Scientist: A phenylalanine on a strand of our target, a DNA-directed RNA polymerase subunit from rosids, meets both a helix and a strand of the starting minibinder.

The target sequence: MFFHIVLERNMQLHPRHFGRNLCRHLVSKLMKDVEGTCNGRHGFVVVITSVDSIGKGLIRDGTGFVTFPVKYQCVVFRPFKGEILEAVVTMVNKMGFFAKVGPVQIFVSNHVSSL

The starting binder: GPPPGFAIVLRDESGQVLARRRPGDDPERSLRAIFEALRRNPRAIARFEIDSPEQAEAFQRLLLEALDRRQ

Structure prediction before any mutation:
């Protein structure tokens, strides 16, 4: 199933990026670090839909980096027992096939162990 | 590998069943039938039935496999 959820992540940023574009840099880094990754508790992050807040930065001793708590919303994919999932086949090759379940892609290998 | 594997039904665009894999089928033979049908008709829809938490995790691994192969 696909879920629209609120998550929070501590984002580290070097002070060289501080200034008028701080928020832009944080959002860009958040998207790069989070979209297309699997969060074991929440599932696969498909897309970030909004950034709700950027908290006050906390200086890390001795490193020069600043940590910002970022609250954001995203769509995640997490399969459950009892689901029926339909995937449209997009490519077939000698190793297996690719298919899409909505916006997410899967690969099914022709090796038995993949099933 | 995963336990007995997913139930898979492969259909064409008209809804005609091209191939089917049931839990308990011979893993190698049933998988080969799916791929042979896909080679003849690559415009297909694969239906997966998730009957256990282990199968849910196995399905999520198919997603991770796609990510690794798009490098």
């Amino acid at each position: 199933m696909f879920f629209h959820i609120v998550l929070e992540r501590n984002m580290q940023l070097h002070p060289r990026h501080f200034g008028r574009n701080l928020c832009r840099h944080l959002v860009s880094k958040l998207m790069k670090d989070v979209e297309g990754t699997c969060n074991g508790r929440h599932g696969f992050v498909v897309v970030i839909t909004s950034v709700d807040s950027i908290g006050k930065g906390l200086i890390r001793d001795g490193t020069g980096f600043v940590t910002f708590p970022v609250k954001y919303q995203c769509v995640v994919f997490r399969p459950f027992k009892g689901e029926i999932l339909e995937a449209v086949v997009t490519m077939v090759n000698k190793m297996g096939f690719f298919a899409k379940v909505g916006p997410v892609q899967i690969f099914v290998s022709n090796h038995v162990s993949s099933l | 590998g995963p336990p007995p594997g997913f139930a898979i039904v492969l259909r064409d665009e008209s809804g005609q069943v091209l191939a089917r894999r049931r839990p308990g089928d011979d893993p190698e033979r049933s998988l080969r039938a799916i791929f042979e049908a896909l080679r003849r008709n690559p415009r297909a829809i694969a239906r997966f039935e998730i009957d256990s938490p282990e199968q849910a995790e196995a399905f999520q691994r198919l997603l991770l496999e796609a990510l690794d192969r798009r490098q």

Colleague: That is the target's Phe97. All structures and binding effects here are inferred by computation, not observed. We compare each design with the reference, the best so far, which is initially the starting binder.

Scientist: Take I8M/A46G/S52N. The binder's Ala46, in strand 3, hydrogen-bonds through its backbone to target Ala87 and touches Phe97. Ser52 grazes target Lys81, and Ile8 has no steady contact. Would the binder hold more firmly?

Colleague: No, the prediction is far less firmly, with no reliable pose. Glycine may loosen the pairing strand, though its effect isn't isolated.

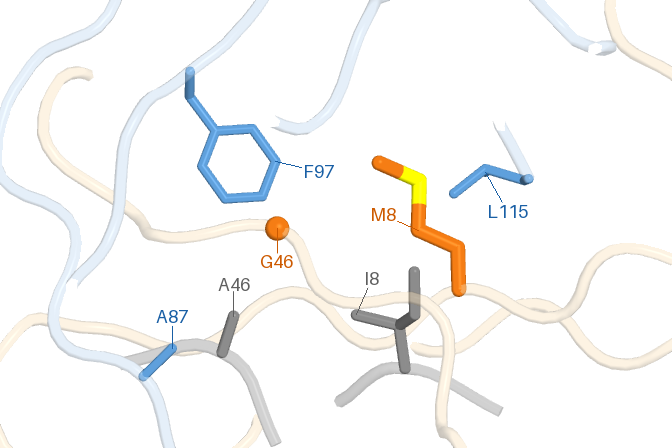
A46G and I8M overlaid on the reference pose near target Ala87, Phe97 and Leu115, with old side chains gray, new ones orange and target residues blue. Throughout, dashed lines are the polar contacts of just the one model drawn; the discussion ignores those that don't recur across predictions.

Scientist: How does L62E/L67I/R69E change affinity? In binder helix 2, Leu62 contacts target Ile106 and Phe107, Leu67 meets Phe44, and Arg69 lies against Phe98 and Phe107.

Colleague: It probably lowers it sharply. The model cannot place this binder confidently. Glutamates may be poor partners for those nonpolar surfaces.

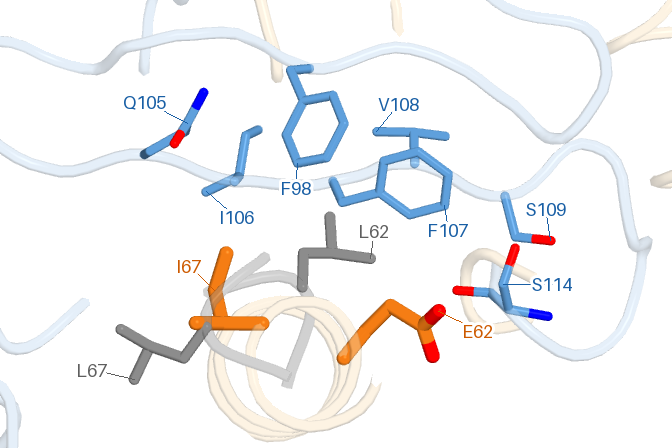
L67I and L62E overlaid on the reference pose near target Phe98, Ile106 and Phe107.

Scientist: Does R21L/F35L/F59Y improve complementarity? The binder's Arg21 has no lasting contact. Phe35, in helix 1, covers target Gly96, Phe97 and Asn110, while Phe59, in helix 2, sits among Phe77, Leu85, Val101 and Ile106.

Colleague: No, predicted binding worsens greatly, and the pose is uncertain. Leucine gives up a flat ring and tyrosine brings a hydroxyl into a greasy pocket, so either could be responsible.

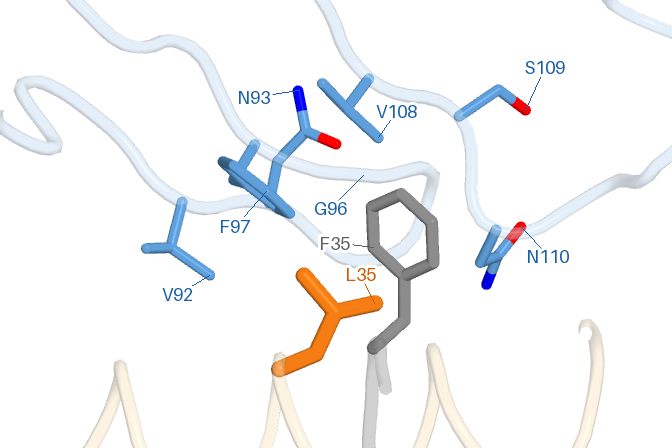
F35L beside target Gly96, Phe97 and Asn110.

Scientist: Is binding preserved with F35E/L38M/E65T? Alongside Phe35, the binder's Leu38 touches target Val89, Val92 and Phe97, and Glu65 rests on Phe107.

Colleague: No, it is predicted to fall steeply. Glu35 touches only target Val92, Met38 keeps the valines but loses Phe97, and Thr65 has no steady partner. Binder Ile8 reaches Phe97 instead, but that apparently cannot make up for the lost helix packing.

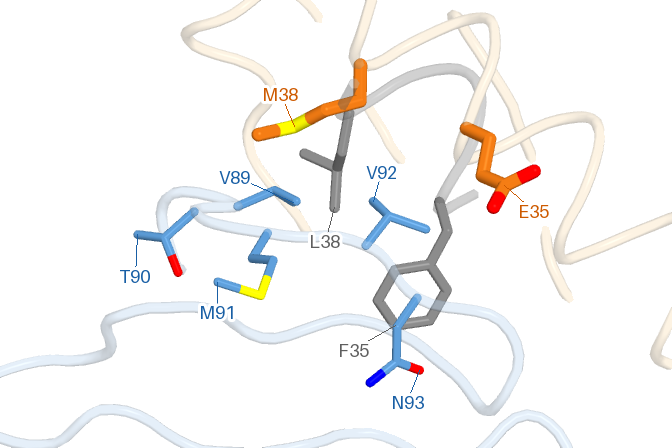
F35E and L38M near target Val89 and Val92, with the old binder overlaid on the new pose.

Scientist: With F35H/A46I/L63P, would the grip be firmer? Binder Phe35 and Ala46 share target Phe97, and Leu63, in helix 2, contacts Phe44, Phe77 and Val104.

Colleague: No, it is expected to be much weaker, with no dependable pose. Proline could break the helix, and histidine is more polar than phenylalanine. This says little about Ile46 alone.

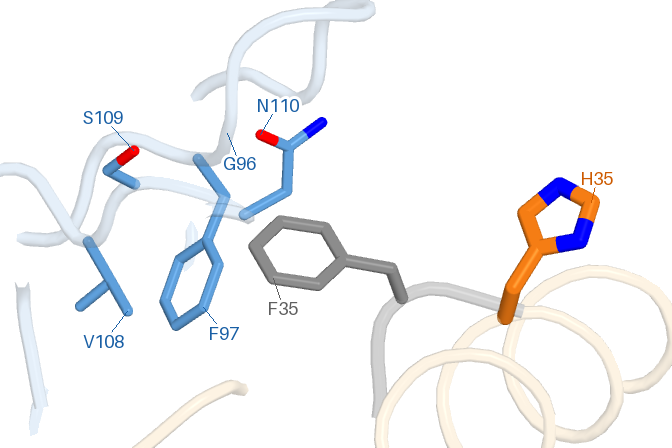
F35H overlaid on the reference pose near target Gly96, Phe97 and Asn110.

Scientist: What does R47L/F48V/E49Y do to affinity? In binder strand 3, Arg47 lies on target Ile84 and Glu86. Phe48 pairs with Leu85's backbone and touches Ile106 and Val108, while Glu49 brushes Glu83 and Ile84.

Colleague: It probably drops a long way, and no convincing complex emerges. Valine may leave the ring's space unfilled, and leucine offers Glu86 no polar partner.

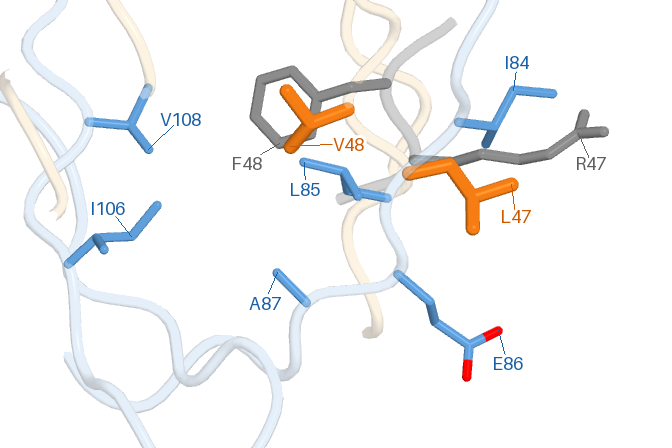
F48V and R47L beside target Ile84, Leu85, Glu86 and Ile106.

Scientist: Does E28I/L62P/L63V give a better fit? The binder's Glu28 skims target Val112. Leu62 touches Ile106 and hydrogen-bonds to Phe107's backbone, and Leu63 meets Phe44, Phe77 and Val104.

Colleague: No, computed binding is far worse, without a trustworthy pose. Proline lacks an amide hydrogen and valine forms helices poorly, so helix 2 may be distorted.

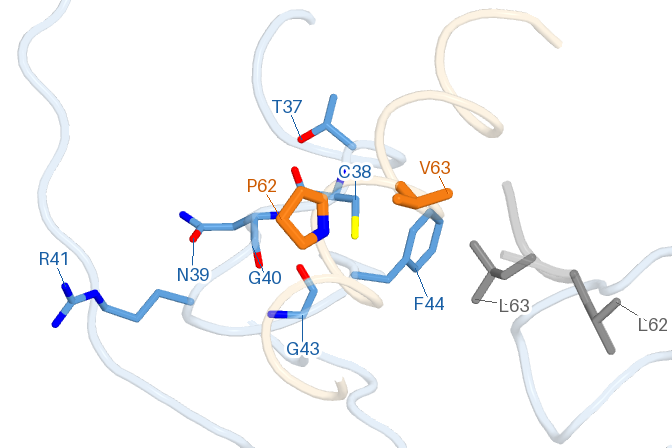
L63V and L62P overlaid on the reference pose near target Cys38, Gly43 and Phe44.

Scientist: Does binding survive E28R/E49Q/D51P? These binder residues make only glancing contacts: Glu28 with target Val112, Glu49 with Glu83 and Ile84, and Asp51 with Lys81.

Colleague: It is predicted to be greatly reduced, and the placement is unresolved. Such light contacts don't explain that, although proline might reshape the loop after strand 3.

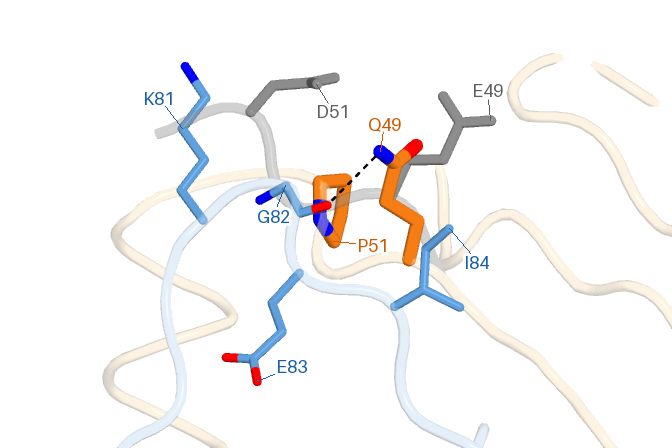
E49Q and D51P beside target Lys81, Glu83 and Ile84.

Scientist: Would P3T/L62W/R70E hold the target more tightly? Binder Leu62 sits at target Ile106 and Phe107, while the loop residues Pro3 and Arg70 just reach Leu115 and Gln105, respectively.

Colleague: No, much less tightly in the prediction, which settles on no clear pose. Tryptophan may be too bulky so close to the target's strand.

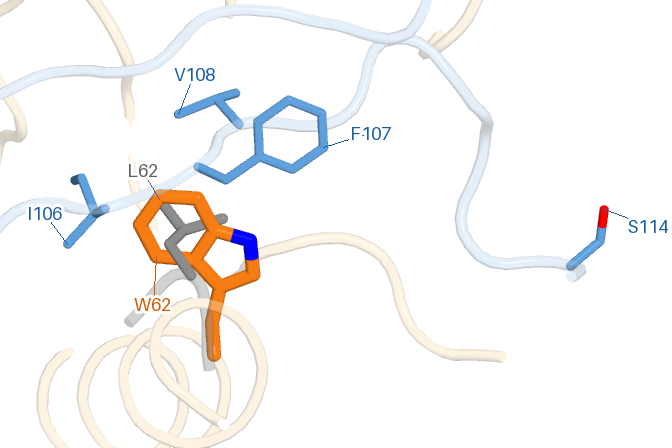
L62W beside target Ile106, Phe107 and Val108.

Scientist: How does F35H/R47P/L67I affect affinity? The binder's Phe35 covers target Phe97, Arg47 lies across Ile84 and Glu86, and Leu67 meets Phe44.

Colleague: It probably lowers it substantially, with no credible pose. Proline could disrupt the strand pairing, but the other replacements also appear in earlier poor designs.

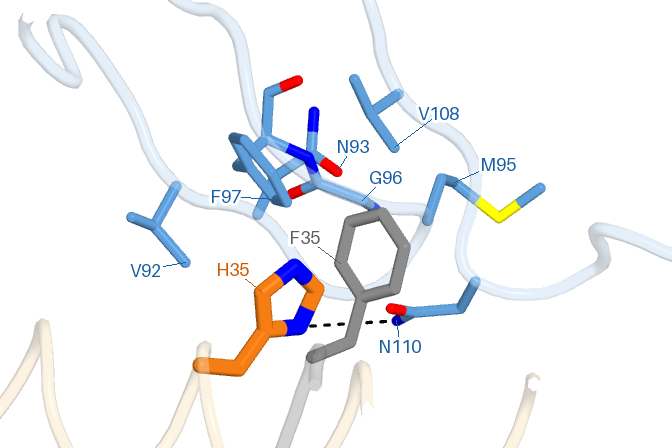
F35H near target Gly96, Phe97 and Asn110.

Scientist: Does R47H/E49R/L67R improve complementarity? Again, binder Arg47 touches target Ile84 and Glu86, Glu49 grazes Glu83 and Ile84, and Leu67 contacts Phe44.

Colleague: Yes, predicted binding improves, and this becomes the reference. His47 keeps the packing and adds a hydrogen bond to target Glu86. Arg49 settles on Ile84, and Arg67 hydrogen-bonds to Gly36's backbone, though binder Ala46 loses Phe97. The new polar contacts may help, as may removing a negative charge near the target's glutamates, but no replacement is tested alone.

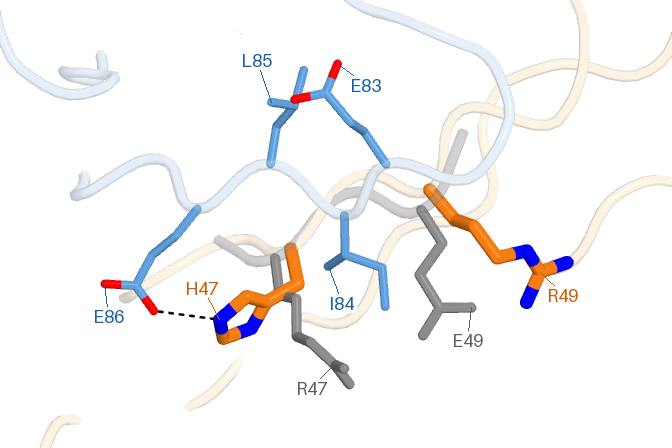
R47H and E49R beside target Glu83, Ile84 and Glu86.

Scientist: Is binding retained when L38F/S52D/L62I is added? Binder Leu38 touches target Val89, Val92 and Phe97, Ser52 brushes Lys81, and Leu62 meets Ile106 and Phe107.

Colleague: No, a large loss is predicted, and the pose is unreliable. Phe38 may crowd its patch, and isoleucine's branching may fit badly at 62.

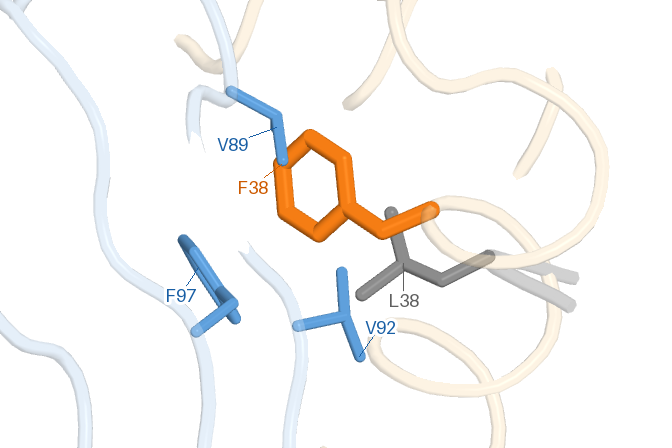
L38F beside target Val89, Val92 and Phe97.

Scientist: Would Q60N/L64E/R67K bind more firmly? In binder helix 2, Gln60 touches target Pro79, Leu64 rests on Cys38 and Phe44, and Arg67 bonds to Gly36.

Colleague: No, less firmly according to the model. Asn60, Glu64 and Lys67 hydrogen-bond to the backbones of target Phe77, Cys38 and Glu35, respectively, but position 64 loses Phe44. Those bonds may not repay the cost of shedding water and giving up nonpolar packing.

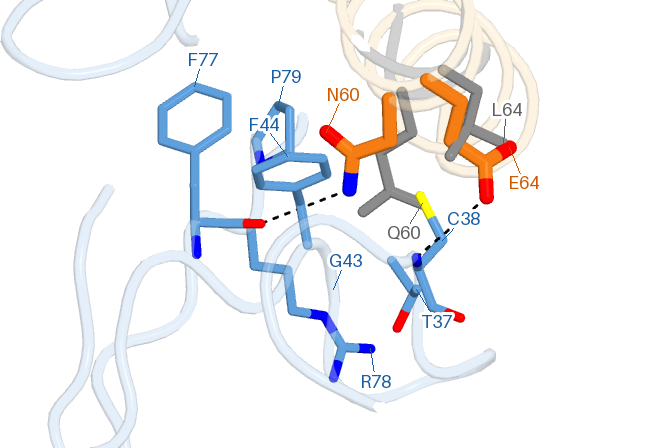
Q60N and L64E near target Cys38, Phe44, Phe77 and Pro79.

Scientist: How does A46I/Q60L/L63I change affinity? In the reference, binder Ala46 pairs with target Ala87, Gln60 touches Pro79, and Leu63 contacts Phe44, Phe77, Val104 and Ile106.

Colleague: It probably raises it, making this the new reference. Ile46 keeps the backbone bond and reaches target Val89 and Phe97. Leu60 spreads over Cys38, Phe77 and Pro79, while Ile63 keeps the old contacts except Ile106. Fuller nonpolar coverage is the likely reason, with the credit shared. The earlier loss with A46I may therefore reflect F35H or L63P.

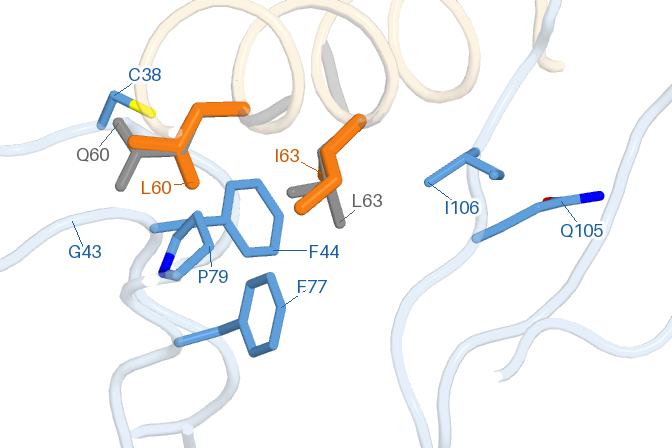
L63I and Q60L near target Cys38, Phe44, Phe77 and Pro79.

Scientist: Does L62K/A66L/R69W improve the fit? Binder Leu62 meets target Ile106 and Phe107, Ala66 nestles against Phe98, Gln105, Ile106 and Phe107, and Arg69 lies on Phe107.

Colleague: No, modelled binding worsens markedly. Lys62 bonds to target Ser114's backbone instead, Leu66 retains Phe98, Gln105 and Ile106, and Trp69 touches Phe98. All lose Phe107, suggesting that the added bulk displaces helix 2.

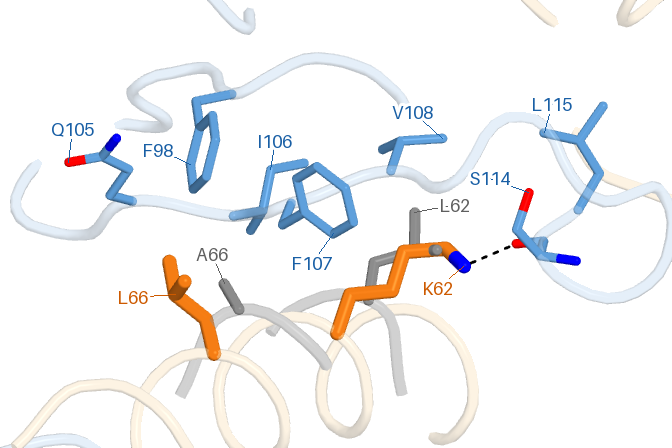
A66L and L62K near target Phe98, Ile106, Phe107 and Ser114.

Scientist: Is binding preserved with F35S/F48W/S52D? Binder Phe35 covers target Gly96, Phe97, Ser109 and Asn110. Phe48 pairs with Leu85 and touches Ile106, and Ser52 skims Lys81.

Colleague: No, it is expected to be much reduced. Ser35 only hydrogen-bonds to target Asn110, and Asp52 has no steady contact. Trp48 keeps the pairing and touches more of the target, but binder Ile50 loses Phe80 and Lys81. Uncovering Phe97 plausibly outweighs any added packing.

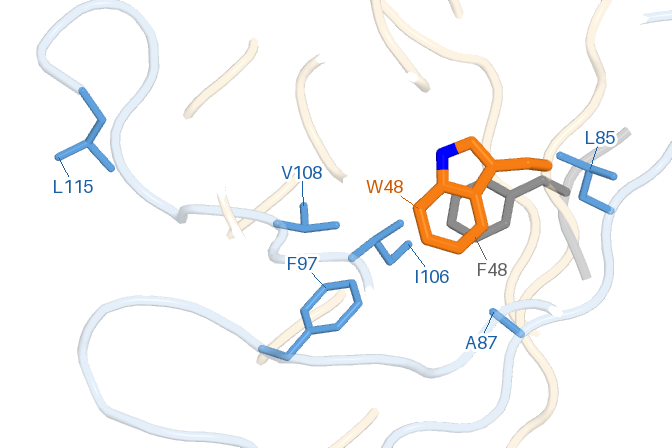
F48W among target Leu85, Ala87, Ile106 and Val108.

Scientist: Which design comes out best overall?

Colleague: The one carrying A46I/R47H/E49R/Q60L/L63I/L67R. It has a confidently modelled interface and is predicted to bind far better than the start.

Its sequence: GPPPGFAIVLRDESGQVLARRRPGDDPERSLRAIFEALRRNPRAIIHFRIDSPEQAEAFLRLILEARDRRQ

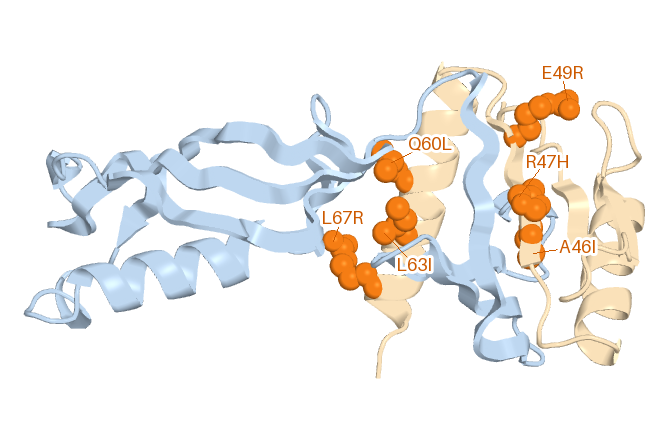
The whole final complex, with the target pale blue, the binder pale orange and side chains that differ from the start as orange spheres.

Scientist: So what does this target want from a binder?

Colleague: The predictions favor a strand paired with the target from Gly82 to Val89, flanked by nonpolar helix faces. On the binder, Phe35, Leu38 and Ile46 cover target Phe97, while Phe48 and Phe59 meet Ile106. Aliphatic residues at 60, 63 and 64 cover the patch around target Cys38, Phe44 and Phe77, and Leu62 and a small Ala66 sit close to Phe107. At the rim, binder His47 and Arg67 supply hydrogen bonds to target Glu86 and Gly36.

The predictions argue against prolines in the contacting strand or helix, extra bulk beside target Phe107, and trading nonpolar packing for polar contacts. Every design replacing binder Phe35 or Leu62 fares far worse, although replacements always come in groups, so each position's role remains an inference.